Student: The target is the chromosome partition protein Smc from a Chlamydiia bacterium.

Target sequence: MKSLTKWKALAFESELIAKDVLSKEFLSDELFQSYSKQVQRLKVEVEGLEALQSDPIRKNLEVIETRLRILNPEHRIQTNFEFFTRKISHFQSRLELLKESLEAFNAEYTNLSMHHVKRAAIEQEIALLESQLSDAVNQREALLA

Starting binder: SSSKSAELEENLREYAQFAVIIKRDKYADDEEAQEELDELEEKLKKADKDELMDFVVENKDEIFNA

Tutor: All structures and binding effects discussed here are computed predictions, not experimental measurements.

Student: What does the first step, E14->D + F18->Y, do to the starting template?

Tutor: Binder E14 touches target F83 and F84, forms a salt bridge with K87 and hydrogen-bonds to Q139; binder F18 lies against target F83, R86, K87 and H90. Predicted affinity decreases sharply. The binder shifts, bringing both new residues against target I77 and costing the hydrogen bonds to target N80 and H90. The shorter acid or the added hydroxyl may fit the original arrangement poorly.

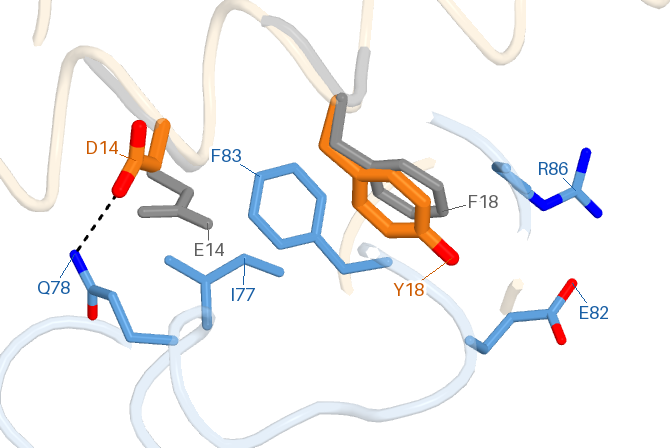
E14->D + F18->Y near target I77, Q78, F83 and R86, with old side chains gray, new ones orange and target residues blue. Each close-up shows one of several predicted models, with close polar atoms joined by dashes; only those that persist from model to model count as bonds in the text.

Student: And E14->D + K60->P?

Tutor: Besides shortening the same glutamate, this replaces a lysine that touches target T66 and pairs with target E62. It is predicted to impair binding severely, and no reliable pose emerges. Proline removes the charge and tends to disrupt helices, though D14 may contribute too.

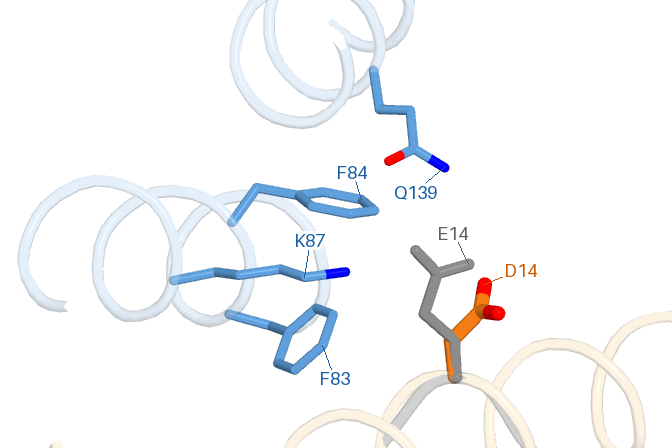
E14->D overlaid on the template's pose, with target F83, F84, K87 and Q139.

Student: What about I22->S + D25->Q?

Tutor: Both original residues touch target H90, and binder D25 also hydrogen-bonds to it and forms a salt bridge with target R94. Predicted affinity falls steeply, leaving the binder's position uncertain. Serine offers less nonpolar surface and glutamine has no charge, so the hold on this patch probably weakens.

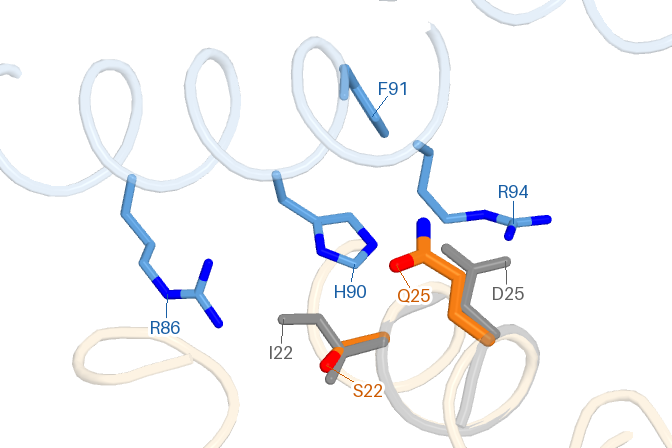
I22->S + D25->Q overlaid on the template's pose, near target H90 and R94.

Student: How does E14->F + M53->F fare?

Tutor: Binder E14 pairs with target K87, while binder M53, in the third helix, rests against target R67, I70 and L71. A large decrease in affinity is predicted, without a dependable pose. Rigid rings may not fit where flexible chains do, and the acid is lost.

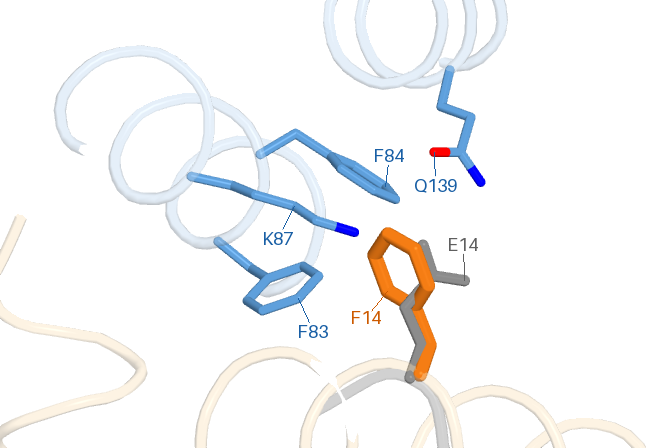
E14->F overlaid on the template's pose, with target F83, F84, K87 and Q139.

Student: What happens with E62->Q + N65->Q?

Tutor: These residues near the binder's C-terminus each make a backbone hydrogen bond with target R86. The pair is predicted to improve binding and becomes the template. Binder Q65 keeps its bond, while Q62 only grazes R86 in this model. The contacts do not explain the gain, and neither substitution can be credited alone.

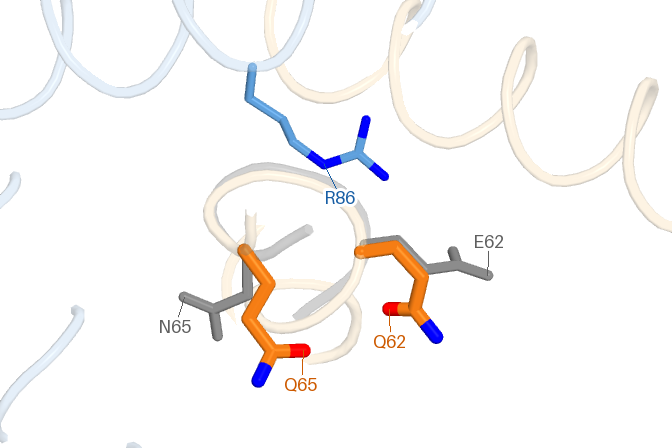
E62->Q + N65->Q beside target R86.

Student: From that template, what about K23->Y + K60->H?

Tutor: Binder K23 has no consistent target contact, whereas binder K60 touches target T66 and pairs with target E62. Predicted affinity decreases greatly, and the model cannot place the binder reliably. Histidine is shorter and mostly neutral, so losing the salt bridge is a plausible cause.

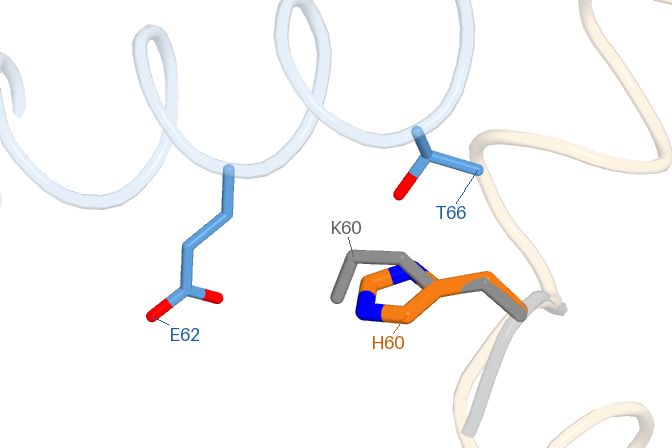
K60->H overlaid on the template's pose, with target E62 and T66.

Student: And E7->Q + L8->K?

Tutor: In this template, binder E7 has no stable contact, and binder L8 only brushes target E25, I70, L71 and R76. The substitutions are predicted to impair binding. Binder K8 hydrogen-bonds to the backbone of target E25 and leans on L71, while Q7 skims target R76. New contacts are evidently not enough; perhaps a more positive binder surface is unwelcome beside that arginine.

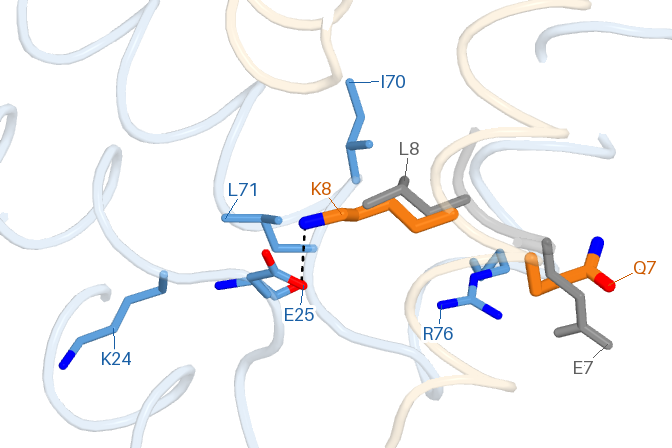
E7->Q + L8->K near target E25, I70, L71 and R76.

Student: What does I63->A + Q65->R do?

Tutor: Binder I63 sits against target F83, and binder Q65 has the backbone bond to target R86. Predicted affinity drops heavily, with no trustworthy pose. Alanine probably leaves a gap beside the ring, and the new arginine may repel R86.

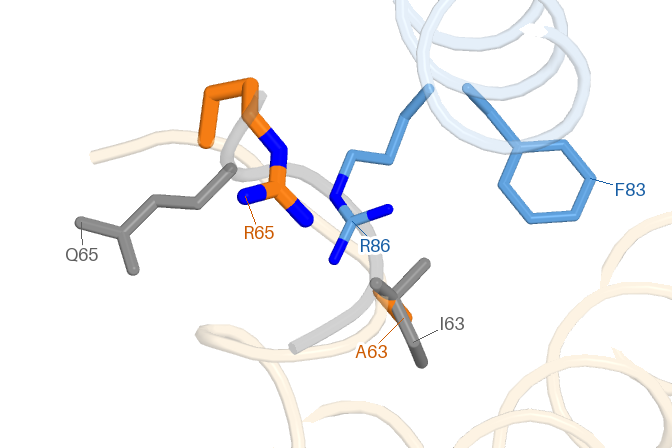
I63->A + Q65->R overlaid on the template's pose, with target F83 and R86.

Student: How about S5->N + E14->Y?

Tutor: Binder S5 hardly reaches target E25; binder E14 touches target F83 and pairs with K87. This is predicted to impair binding greatly, and the pose is unresolved. As with aspartate and phenylalanine here, glutamate's combination of reach and charge is lost, which may matter more than the peripheral substitution.

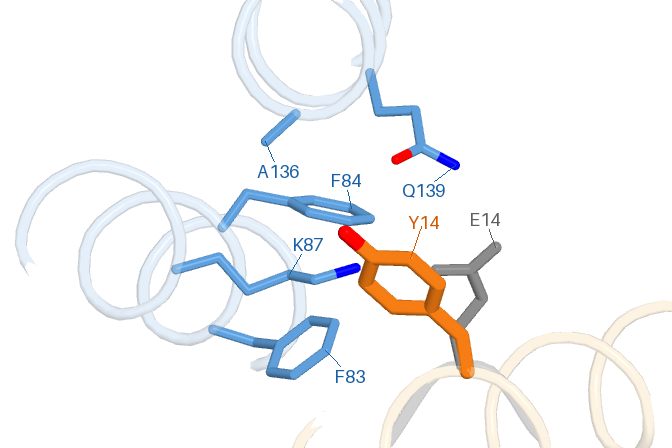
E14->Y overlaid on the template's pose, near target F83, F84, K87 and Q139.

Student: And Y15->R + F18->I?

Tutor: Binder Y15 hydrogen-bonds to target N80 and lies against F83. Binder F18 contacts target F83, R86, K87, H90 and F91. The predicted loss of affinity is large, and no convincing pose remains. Removing both rings probably dismantles the packing around target F83, while arginine adds positive charge to an already basic neighborhood.

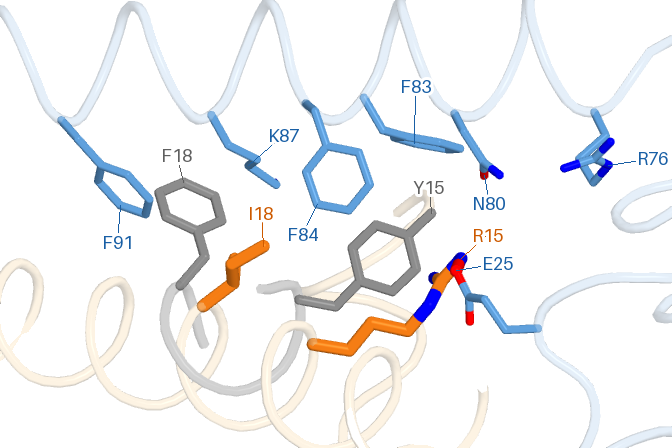
Y15->R + F18->I with target N80, F83, K87 and F91.

Student: What comes of L8->F + V57->I?

Tutor: Binder L8 sits at the fringe, near target I70 and L71, and binder V57 rests on target V63 and T66. Predicted affinity decreases markedly, with the binder's placement in doubt. Both substitutions stay hydrophobic but add bulk, so crowding is a possible explanation.

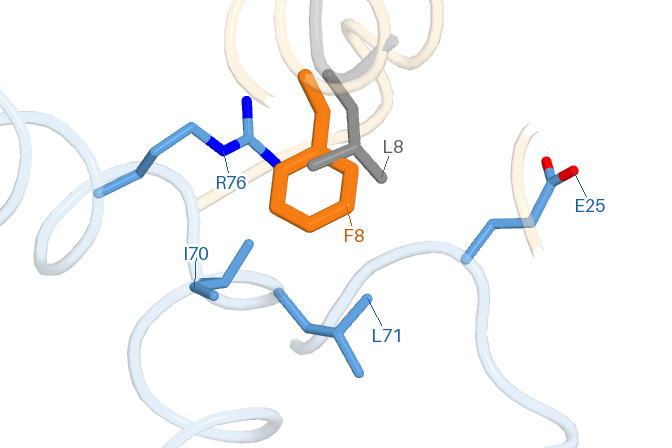
L8->F overlaid on the template's pose, with target E25, I70, L71 and R76.

Student: What about N11->Y + L12->F?

Tutor: Binder N11 makes only slight contact with target R76 and N80, as does binder L12 with target I70. The pair is predicted to impair binding badly and gives no reliable pose. Light contact need not mean spare room: the rings may crowd the interface or disturb the binder's fold.

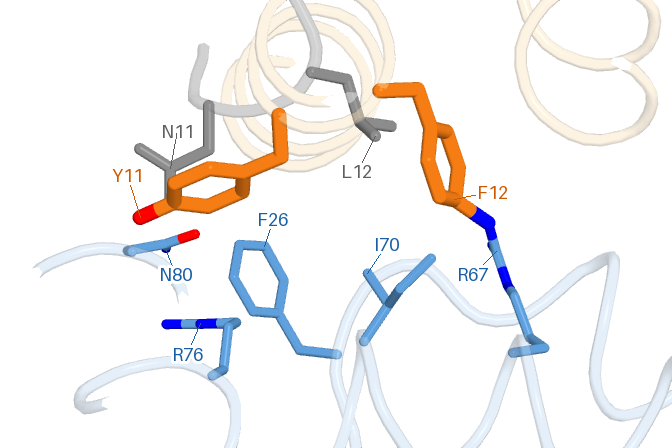
N11->Y + L12->F near target I70, R76 and N80.

Student: And K4->W + Y15->F?

Tutor: Binder K4 just grazes target R76, while binder Y15 has its hydrogen bond to target N80 and its contact with F83. Predicted affinity increases, and this becomes the template. Binder W4 spreads across target F26, L71, P73 and R76 and hydrogen-bonds to the backbone of target E25. Binder F15 gives up the N80 bond but lies against target T79 and F83, and binder Q65 now touches target T85. Tryptophan's broad ring and NH donor seem suited to this largely nonpolar patch, though its share of the gain is not isolated.

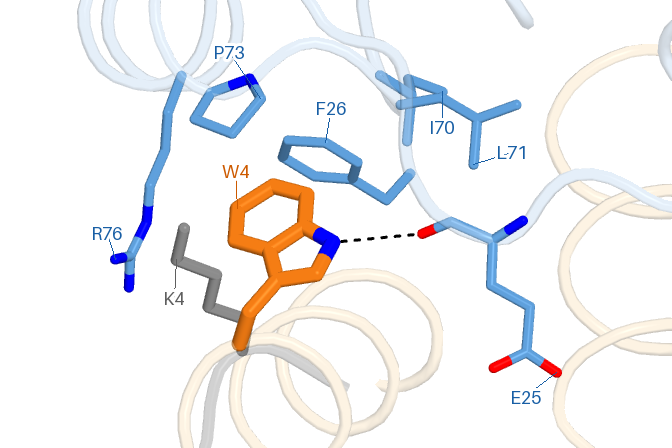
K4->W with target E25, F26, L71, P73 and R76.

Student: On this template, what does L8->H + I63->K do?

Tutor: Binder L8 lightly touches target E25, I70 and L71, and binder I63 rests on target F83. Predicted affinity plunges, and no dependable pose is found. Lysine, like alanine earlier, probably cannot replace isoleucine's nonpolar packing; histidine also makes position 8 more polar.

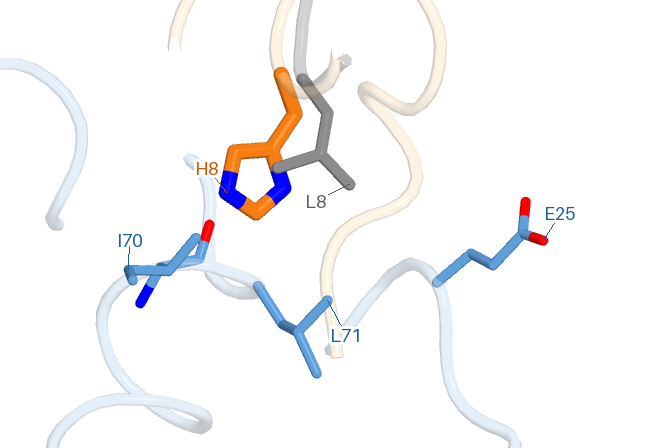
L8->H overlaid on the template's pose, with target E25, I70 and L71.

Student: What about K23->Y + K60->H on the current template?

Tutor: Binder K23 still lacks a consistent contact, and binder K60 touches target V63 and T66 while pairing with target E62. Again the pair is predicted to impair binding severely, leaving the pose uncertain. The newer substitutions apparently cannot offset the lost salt bridge, or any harm Y23 does to the fold.

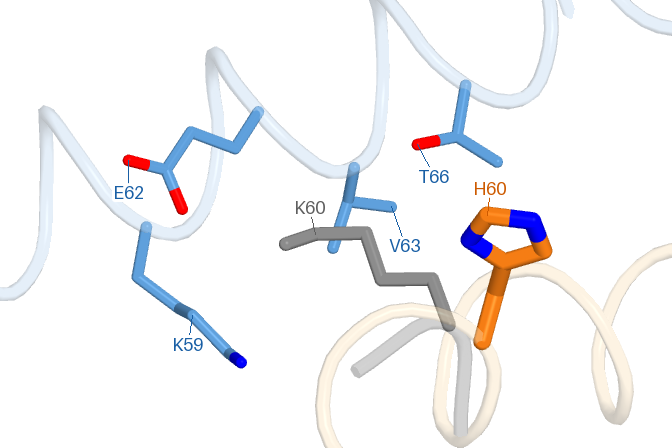
K60->H overlaid on the template's pose, near target E62, V63 and T66.

Student: And F18->Y + D25->Q?

Tutor: Binder F18 nestles among target F83, R86, K87, H90 and F91, and binder D25 engages target H90 and R94. Predicted affinity decreases substantially, with no credible pose. The hydroxyl may be hard to accommodate, and the R94 salt bridge becomes impossible. Each substitution has appeared in another unfavorable pair, but neither appears alone.

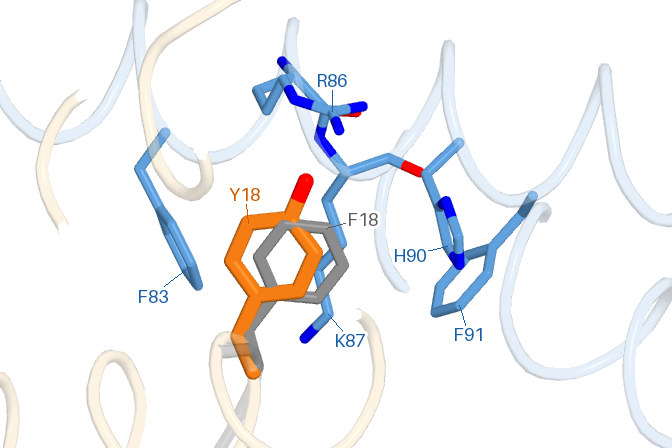
F18->Y overlaid on the template's pose, with target F83, R86, K87, H90 and F91.

Student: How does F15->M + V57->E fare?

Tutor: Binder F15 touches target T79 and F83; binder V57 touches target V63, T66 and R67. The step is predicted to impair binding. Binder E57 gains a salt bridge with target R67, and binder N11 and L12 pick up contacts with target R76 and I70, respectively. However, binder M15 retains only target F83, binder K60 loses its packing on target E62 and T66, and binder F64 leaves target I70. The lost packing seems to outweigh the gains.

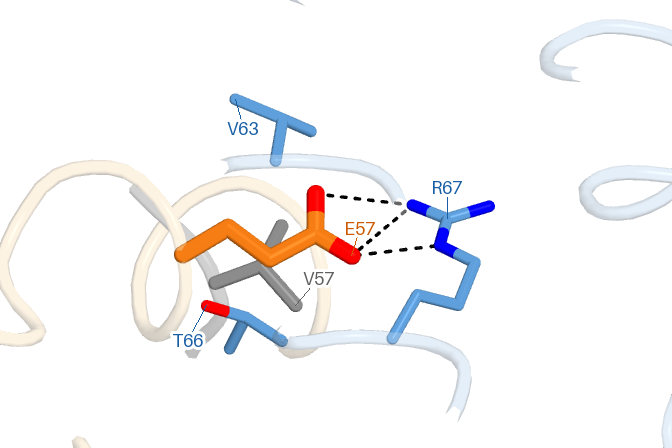
V57->E with target V63, T66 and R67.

Student: And E14->R + F64->H?

Tutor: Binder E14 touches target F83, while binder F64 lies among target T66, I70, T79 and F83. A steep decrease in affinity is predicted, without a reliable pose. Arginine reverses the charge near target K87, and histidine brings polarity into a mostly nonpolar site; either could be responsible.

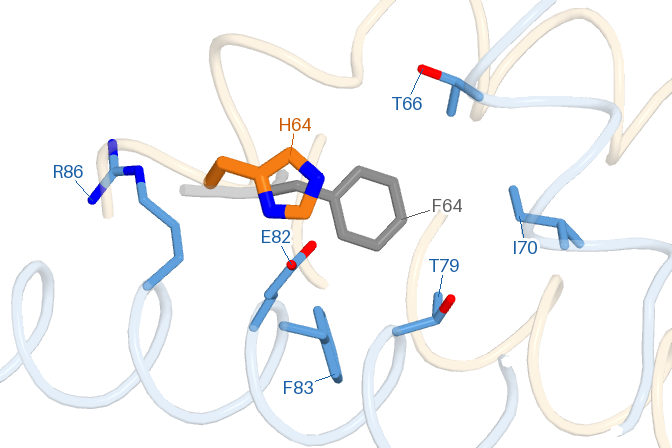
F64->H overlaid on the template's pose, near target T66, I70, T79 and F83.

Student: Which design is best overall?

Tutor: The template carrying K4->W + Y15->F + E62->Q + N65->Q. Its predicted affinity is far higher than the starting binder's, and its interface is modelled with confidence.

Final binder: SSSWSAELEENLREFAQFAVIIKRDKYADDEEAQEELDELEEKLKKADKDELMDFVVENKDQIFQA

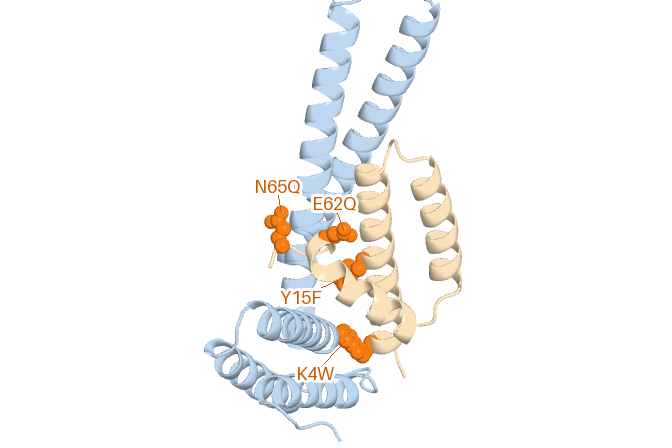
The final complex, with the target pale blue, the binder pale orange and side chains that differ from the start as orange spheres.

Student: What does this target want from a binder?

Tutor: The predictions favor a nonpolar center around target F83, supplied by binder F15, F18, I63 and F64. Binder M53 and V57 extend the packing along target V63 to L71, and tryptophan at binder position 4 covers the patch around target F26 and P73.

Around that packing, they favor complementary charges: binder D25 with target R94, binder K60 with target E62, and glutamate at binder 14, near target F83 and K87. The best model also pairs binder E7, K49 and D54 with target R76, E25 and R67, respectively. Binder I22 rests on target H90, and glutamines at binder 62 and 65 sit by target R86.

They disfavor shrinking the central side chains or making them more polar, removing the charges at binder 25 and 60, adding positive charge near the target's basic residues, and putting rings at binder 8, 11, 12, 14 or 53. Because every step pairs two substitutions, these preferences for individual positions remain inferences.